# Reshaping a nanobody against an Acidobacteriota transcriptional regulator

The target is a transcriptional regulator from Acidobacteriota, or possibly one domain of it.

Target sequence: MTQRWIEIVIGRLVTDENLRRKFSSNARQTLMELVESGTHLTQAEIAALLAIDTTLWDEAAQHIDLTGIRANQK

The binder is a nanobody of 124 residues, starting as: QVQLVESVGGLVQPGDSLRLSCAASGPGFDRYNFAWFRQVPGKEREFVSHIGSEDIAFYADSVEGRFTISRDSAKRTVYLQMNTLAPEDTAAYYCAAHNDDRVRFSRPGSYDSWGQGTLVTVSS

In silico complex, binder last:
């Protein structure tokens, strides 16, 4: 099963702090760099990613890192 | 296939503004994405700006904050508003179009249609 590029980008936004920080500071530039380096997003996918409030990525990453780690410690 | 014709460019002074337009003819204007490129003789075409779905725009670093791409579907026209022009903006400007999902903005090979170009000169 081939993983779609949009799934990879979403996963990186919640797990890769450096990418998430770049995206929060300049989402358009970050997506442009990804696309130009070979990330094959459609125009609709780009528009959708830009429409999402960037604070949601920070919140999701925080919950995944802390909640998942703490849940596994029990 | 869309056909593209740029407006007449111009000779302006540093700090001036200029708006280019690109008239698109042929079926399916709303299916296309558009870009502007520019070229100085002896150099490769340089990406300037791209407009796509939801009118989401992208810009080269050298023009961001100064240039604005837009389009008007009713007039079937794409625009490039160029503010705070400097001598380094002197070039032939080309509008371009593509109608697939590919999104390599800076690659001229990604574009299926091109205008013939229009010269913008910013005096020194």
């Amino acid at each position: 099963m081939t993983q779609r590029w949009i799934e990879i980008v979403i996963g990186r936004l919640v797990t890769d702090e450096n990418l998430r920080r770049k995206f929060s500071s300049n989402a358009r530039q970050t997506l442009m760099e990804l696309v130009e380096s070979g990330t094959h997003l459609t125009q609709a996918e780009i528009a959708a990613l830009l429409a999402i409030d960037t604070t949601l990525w920070d919140e999701a990453a925080q919950h995944i890192d802390l909640t998942g780690i703490r849940a596994n410690q029990k | 296939q869309v056909q593209l014709v740029e407006s007449v460019g111009g000779l302006v002074q540093p700090g001036d503004s200029l708006r280019l337009s690109c008239a698109a003819s042929g079926p399916g204007f709303d299916r296309y994405n558009f870009a502007w490129f520019r070229q100085v003789p002896g150099k490769e075409r340089e990406f300037v700006s791209h407009i796509g779905s939801e009118d989401i725009a992208f810009y080269a670093d050298s023009v961001e904050g100064r240039f604005t791409i837009s389009r008007d579907s009713a007039k079937r026209t794409v625009y490039l508003q160029m503010n705070t022009l400097a001598p380094e903006d002197t070039a032939a400007y080309y509008c371009a179009a593509h109608n697939d999902d590919r999104v390599r903005f800076s690659r001229p090979g990604s574009y299926d249609s091109w205008g013939q170009g229009t010269l913008v000169t910013v005096s020194s």

The site comprises two helical stretches of the target, one bearing R28, M32, V35 and E36, the other Q43, I46, A47 and L50, joined by a loop from G38 to T42. At the outset, the binder's CDR2 lies against target R28, M32, I46, A47 and L50, while CDR3 reaches from target E36 across to T42 and Q43. Numbering is sequential along each chain, without an antibody scheme.

All structures and binding outcomes here are computed predictions, with nothing measured in an assay. Each variant is made from, and compared with, the current lead, the best design so far.

## I56L

Computed binding is essentially unaltered by I56L in CDR2. Isoleucine rests on target A47 and L50, leucine on I46 and L50. Binder S53 and E54 lose their packing, while binder R102 gains a hydrogen bond to the target H40 backbone. This looks like an even trade, and I56 stays.

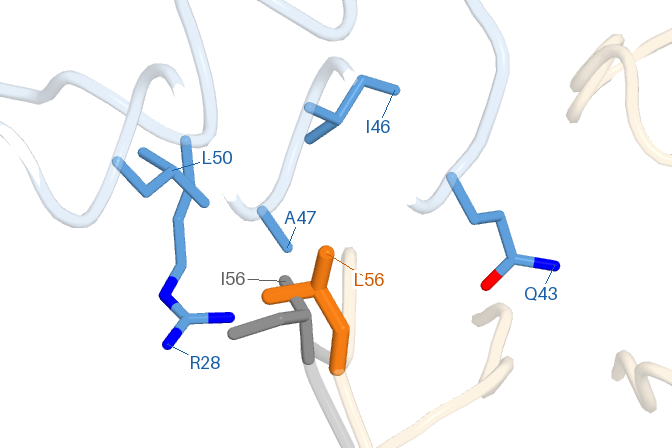
I56L beside target I46, A47 and L50, with the old side chain gray, the new one orange and target residues blue. The close-ups each come from a single predicted structure, whose polar contacts are dashed; the text counts only contacts that most of the models share.

## F105T

Predicted engagement of the target wanes with F105T in CDR3. Phenylalanine lies against target M32, and its backbone hydrogen-bonds to target E36. The variant has no reliable pose, so I can only infer that a small polar side chain is a poor partner for the methionine. The change is dropped.

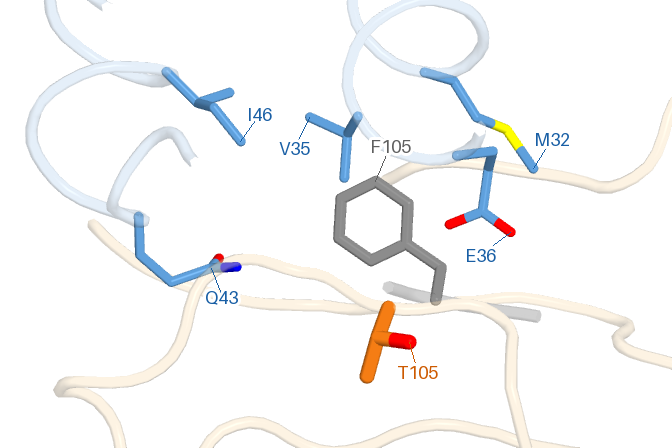
F105T, laid onto the earlier design's pose, near target M32, V35 and E36.

## F105R

The modelled interface with F105R is likely worse than the current lead's. Again the binder cannot be placed with confidence. Arginine offers bulk but also charge, which may suit target M32 poorly. The starting design remains the lead.

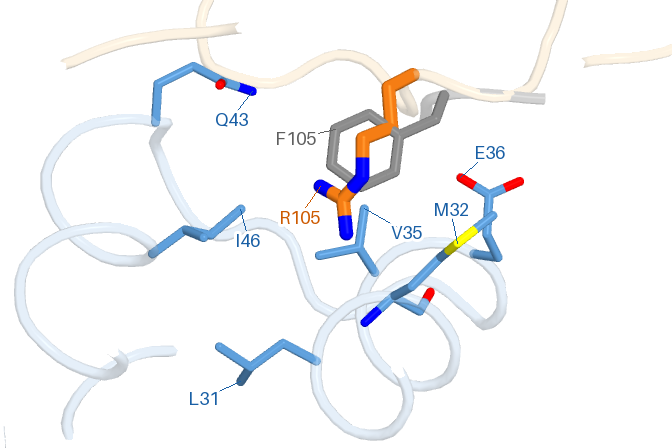
F105R, superposed on the earlier design's pose, with target L31, M32, V35 and E36.

## V103T

The V103T variant gains predicted affinity and becomes the current lead. This CDR3 valine contacts target V35, Q43 and I46, whereas the similarly shaped but polar threonine only grazes V35. Elsewhere, binder E54 picks up target Q43 and A44, binder S53 loses its packing against Q43, and the binder R102 backbone hydrogen-bonds to target H40. Local packing doesn't explain the gain, which may come from the neighbors resettling.

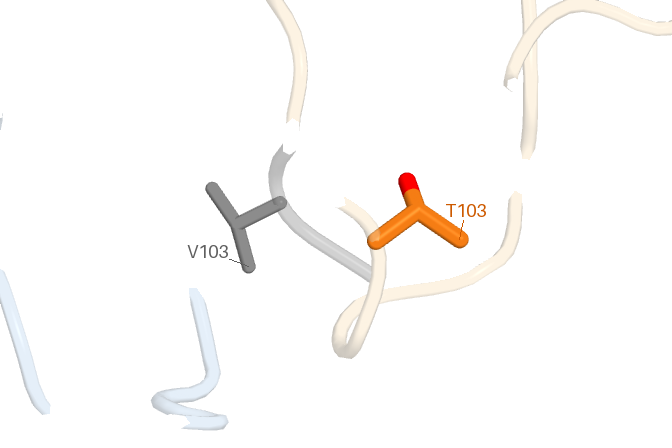
V103T, with the old binder laid onto the new pose and no target residue near enough to draw.

## S53T/R102Y/F105P

In the prediction, S53T/R102Y/F105P likely favors complex formation, and all three changes are carried forward. Binder position 53 skims target Q43 before and after. Y102 gives up the backbone hydrogen bond to target H40 but spreads its ring along H40, L41 and T42. P105, lacking an amide hydrogen, loses the backbone bond to target E36; it still leans on E36, though not on M32 or V35.

Broader coverage of the target loop or a stiffer CDR3 could be responsible, but no single change can take the credit.

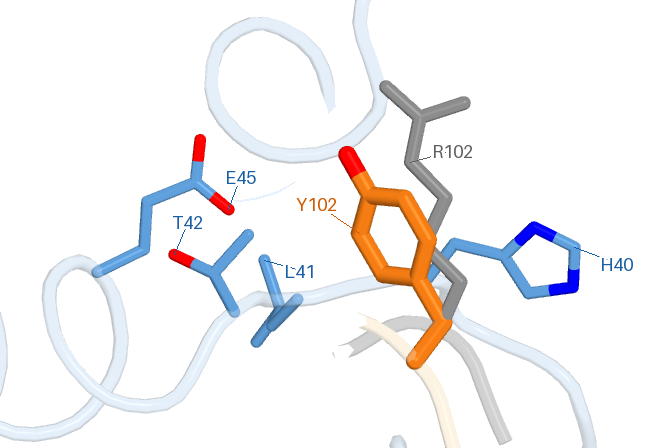
R102Y alongside target H40, L41, T42 and E45.

## N33Y

Weaker binding is computed for N33Y in CDR1, so N33 stays. Asparagine hardly reaches target Q43, while tyrosine presses against it, and the backbones of binder T53, E54 and I56 all gain hydrogen bonds to that glutamine. However, binder E54 leaves target A47 and binder F58 leaves target I46. Extra polar contacts may not repay lost hydrophobic packing.

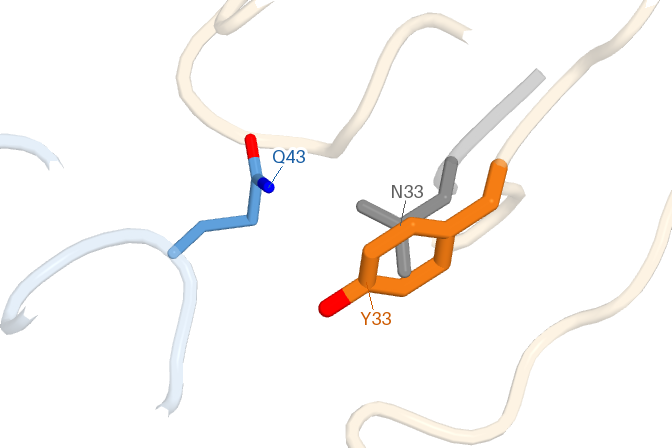
N33Y next to target Q43.

## I56L/F58Y/T103I

Modelled engagement falls sharply with I56L/F58Y/T103I, and none of it is kept. L56 holds the same partners, but Y58 retains only target M32, losing R28 and I46. I103 now sits against target Q43 and I46. New hydrogen bonds form to target Q43 and Q29, while those from binder A57 to target R28 and from binder R104 to target E36 disappear. I suspect a disturbed grip on that helix, though the changes cannot be separated.

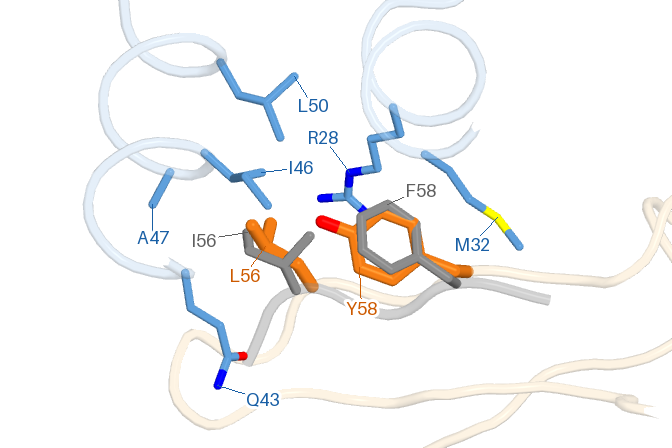
I56L and F58Y among target R28, M32, I46, A47 and L50.

## Y102F

With Y102F, the predicted interface is likely on a par with the current lead's. The ring moves along the target loop from H40, L41 and T42 to G38, T39 and H40. The hydroxyl seems dispensable, but removing it brings no clear advantage, so Y102 stays.

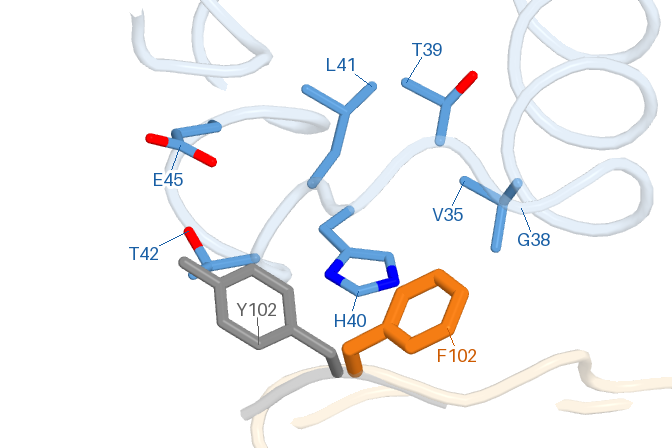
Y102F by the target loop from G38 to T42.

## P105R

The P105R variant loses a great deal of predicted affinity and is discarded. Proline rests against target E36, but with arginine no trustworthy pose emerges. Although a salt bridge to that glutamate looks plausible, arginine has now fared badly here in two backgrounds, suggesting that a long, charged side chain doesn't fit.

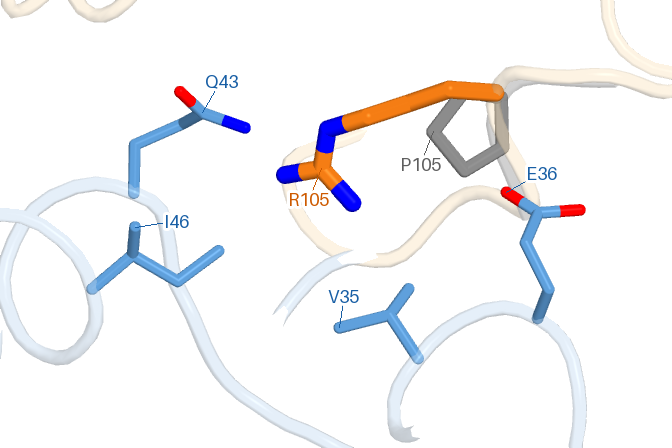
P105R near target V35, E36, Q43 and I46.

## Y59F

Y59F in CDR2 likely leaves modelled complex formation unaffected. Either ring merely brushes target M32, so the hydroxyl probably does little at the interface. The current lead keeps Y59.

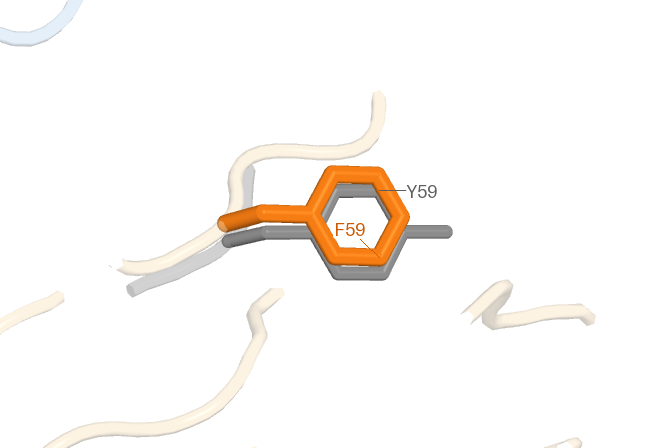
Y59F, with no target residue close enough to be shown.

## E54L

Computed binding is about the same with E54L in CDR2, which is not retained. Glutamate lies against target Q43 and A47, leucine against Q43 and A44. Binder D101 regains target T42 as binder P105 slips off target E36. Charge at position 54 appears to matter little.

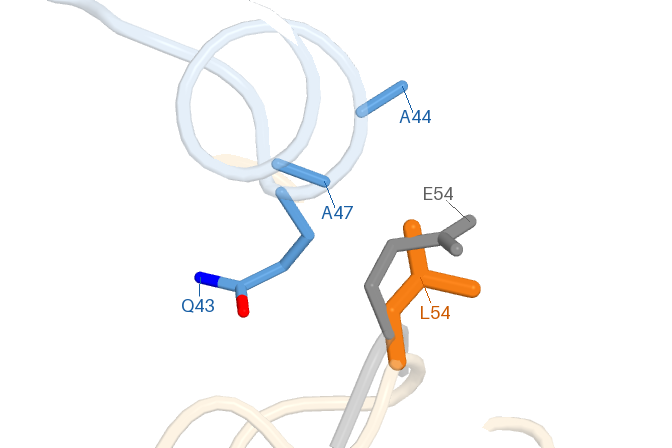
E54L facing target Q43, A44 and A47.

## I56L/F58Y/Y59F

Predicted engagement weakens with I56L/F58Y/Y59F, leaving the current lead in place. L56 keeps its contacts and F59 remains peripheral, but Y58 exchanges target R28 and I46 for Q29 and E36. Binder framework residue F47 loses target M32, and binder D61 comes close to the like-charged target E33.

I56L, in the starting design, and Y59F are each neutral alone, so suspicion falls on F58Y, whose hydroxyl may draw the ring toward polar partners. It has not been tested by itself, however.

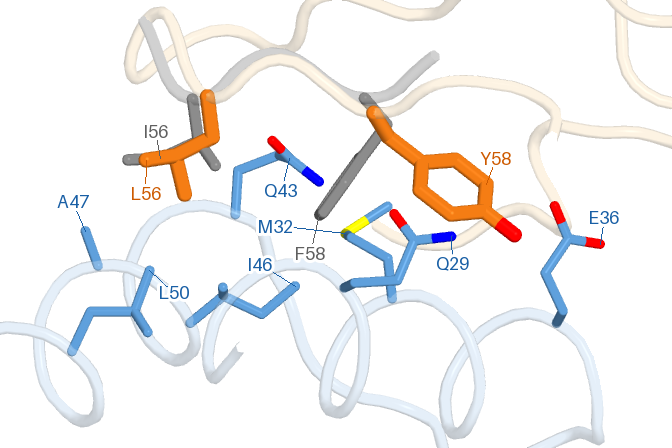
I56L and F58Y with target Q29, M32, E36, I46 and L50.

## G52I/T53S/E54Q

The computed interface of the CDR2 variant G52I/T53S/E54Q is likely poorer than the current lead's, and it is set aside. Isoleucine meets target Q43, which glycine scarcely touches. S53 has no stable contact, and Q54 keeps the glutamate's partners. Binder N33 and D101 also gain contacts with Q43, but binder I56 and F58 both lose target I46, and binder Y102 loses target L41. As with N33Y, gains around the glutamine seem to cost hydrophobic packing, though no one change is isolated.

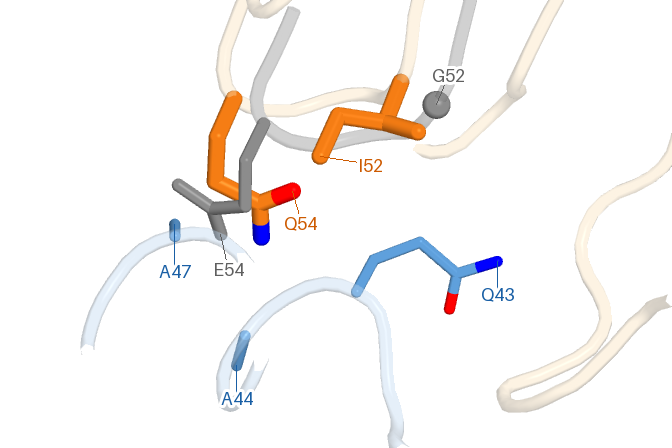
G52I and E54Q beside target Q43, A44 and A47.

## Y102L

The Y102L variant gains greatly in predicted affinity and becomes the current lead. Where tyrosine lies along the target loop, leucine reaches target V35 and I46, and its backbone hydrogen-bonds to that of target L41. Binder T103 adds a hydrogen bond to the target T39 backbone, and binder D101 settles against L41.

The branched aliphatic side chain seems to fit between the helices, letting CDR3 pair with the loop. That apparently outweighs binder F58 losing target I46 and binder R104 losing its bond to the target E36 backbone.

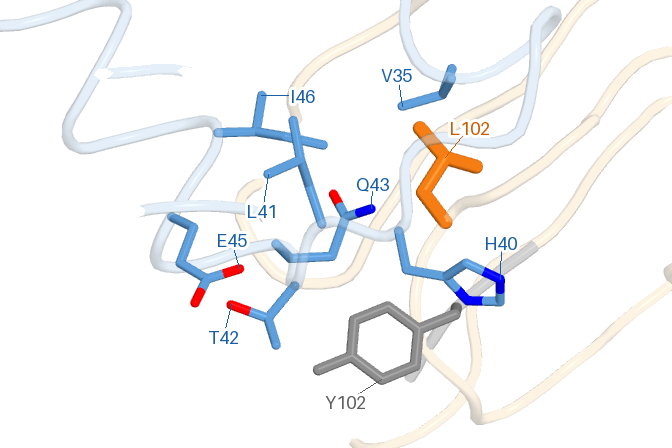
Y102L among target V35, H40, L41, T42 and I46.

## G52D

G52D is predicted to disfavor complex formation strongly, so glycine stays. Binder G52 sits just within reach of target Q43, and with aspartate the binder has no dependable placement. Crowding, buried charge or the loss of glycine's backbone freedom could each be the cause.

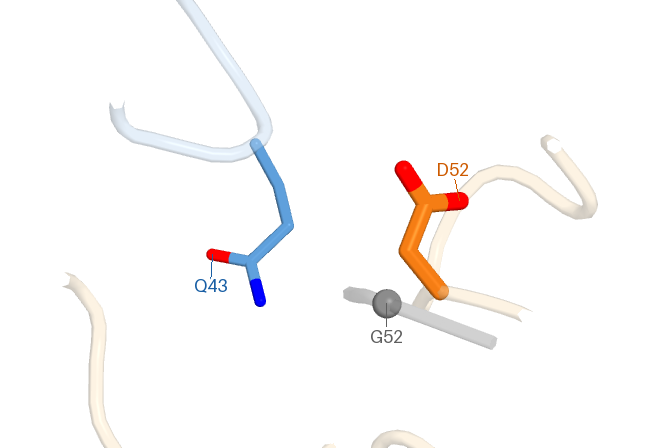
G52D next to target Q43.

## D101E

Binding is computed to be much the same with D101E in CDR3. Aspartate contacts target L41, and the longer glutamate adds H40 and T42. The wider contact brings no clear benefit, perhaps because a more flexible side chain costs more to order. D101 is kept.

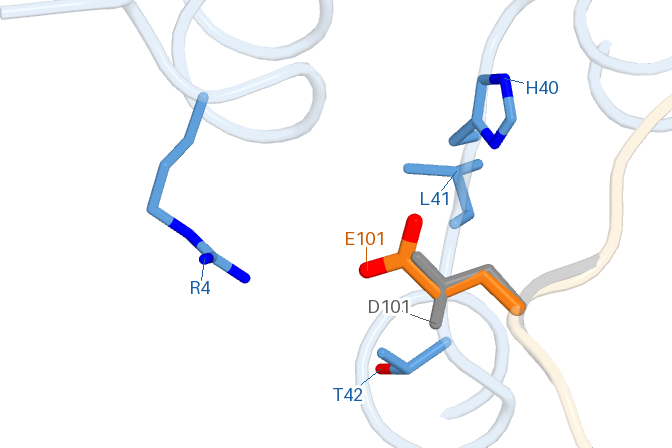
D101E with target R4, H40, L41 and T42.

## G52N

Modelled engagement drops steeply with G52N, and the change is rejected. Glycine's light touch on target Q43 again gives way to an uncertain pose. Asparagine is neutral, so charge alone is unlikely to explain G52D. Limited room or backbone geometry would fit both results, as well as the variant containing G52I.

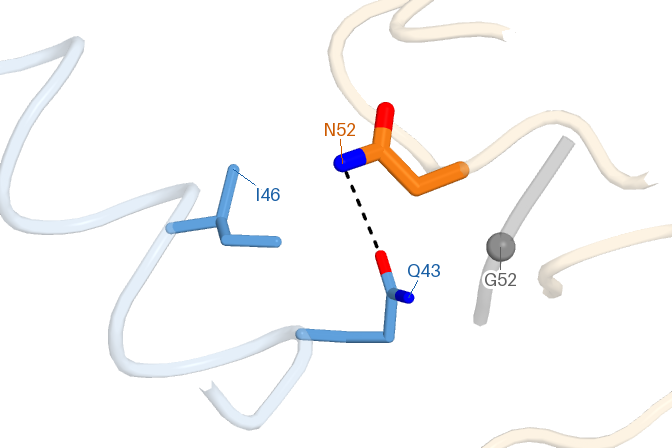
G52N near target Q43 and I46.

## S106T

The predicted interface with S106T in CDR3 likely equals the current lead's, so serine stays. Both residues hydrogen-bond to target E36 through backbone and side chain. Threonine adds packing against E36, and binder T103 gains a bond to the target V35 backbone, but the shared hydrogen bonds seem sufficient.

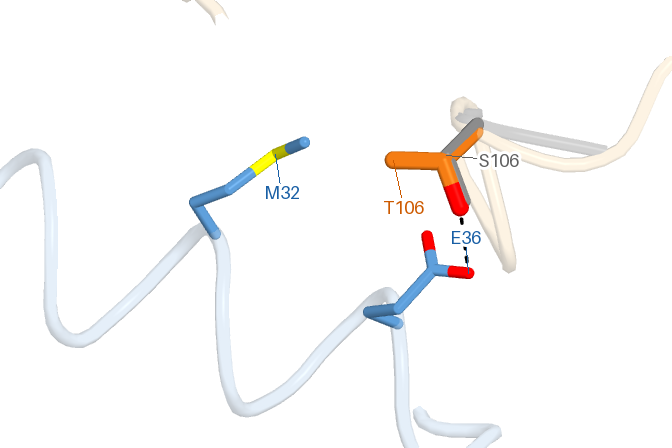
S106T beside target M32 and E36.

## S53T/R102L/V103T/F105P and what the target wants

The best design overall comes from the Y102L step and differs from the start by S53T/R102L/V103T/F105P. Its predicted binding is far better than the starting nanobody's, and its interface is confidently modelled.

Final sequence: QVQLVESVGGLVQPGDSLRLSCAASGPGFDRYNFAWFRQVPGKEREFVSHIGTEDIAFYADSVEGRFTISRDSAKRTVYLQMNTLAPEDTAAYYCAAHNDDLTRPSRPGSYDSWGQGTLVTVSS

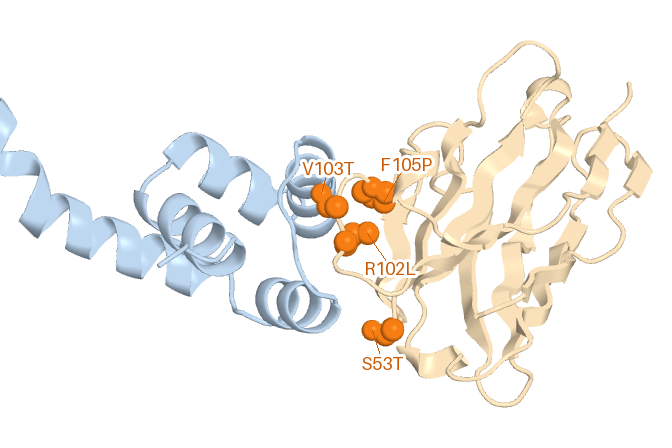
The whole final complex, target pale blue and binder pale orange, with side chains that differ from the start as orange spheres.

The predictions favor a binder that covers the target's hydrophobic helix faces and hydrogen-bonds to the backbone between them. In CDR3, that means leucine rather than an aromatic ring at 102, reaching target V35 and I46, and threonine rather than valine at 103. Binder R104 bonds to the backbone of target V35 and S37, and a small hydroxyl residue at 106 holds target E36. Position 105 appears to suit a nonpolar ring, with the final proline lying against target M32, V35 and E36.

In CDR2, they favor glycine at 52, a branched aliphatic residue at 56 over target I46, A47 and L50, and probably phenylalanine at 58 against target R28 and M32, supported by the binder's A57 backbone and framework F47. Binder positions 54, 59 and 101 tolerate the single changes tried.

The predictions argue against arginine or threonine at 105, aspartate or asparagine at 52, and tyrosine at 33 and probably 58. They also disfavor collecting contacts around target Q43 at the expense of the surrounding hydrophobic packing.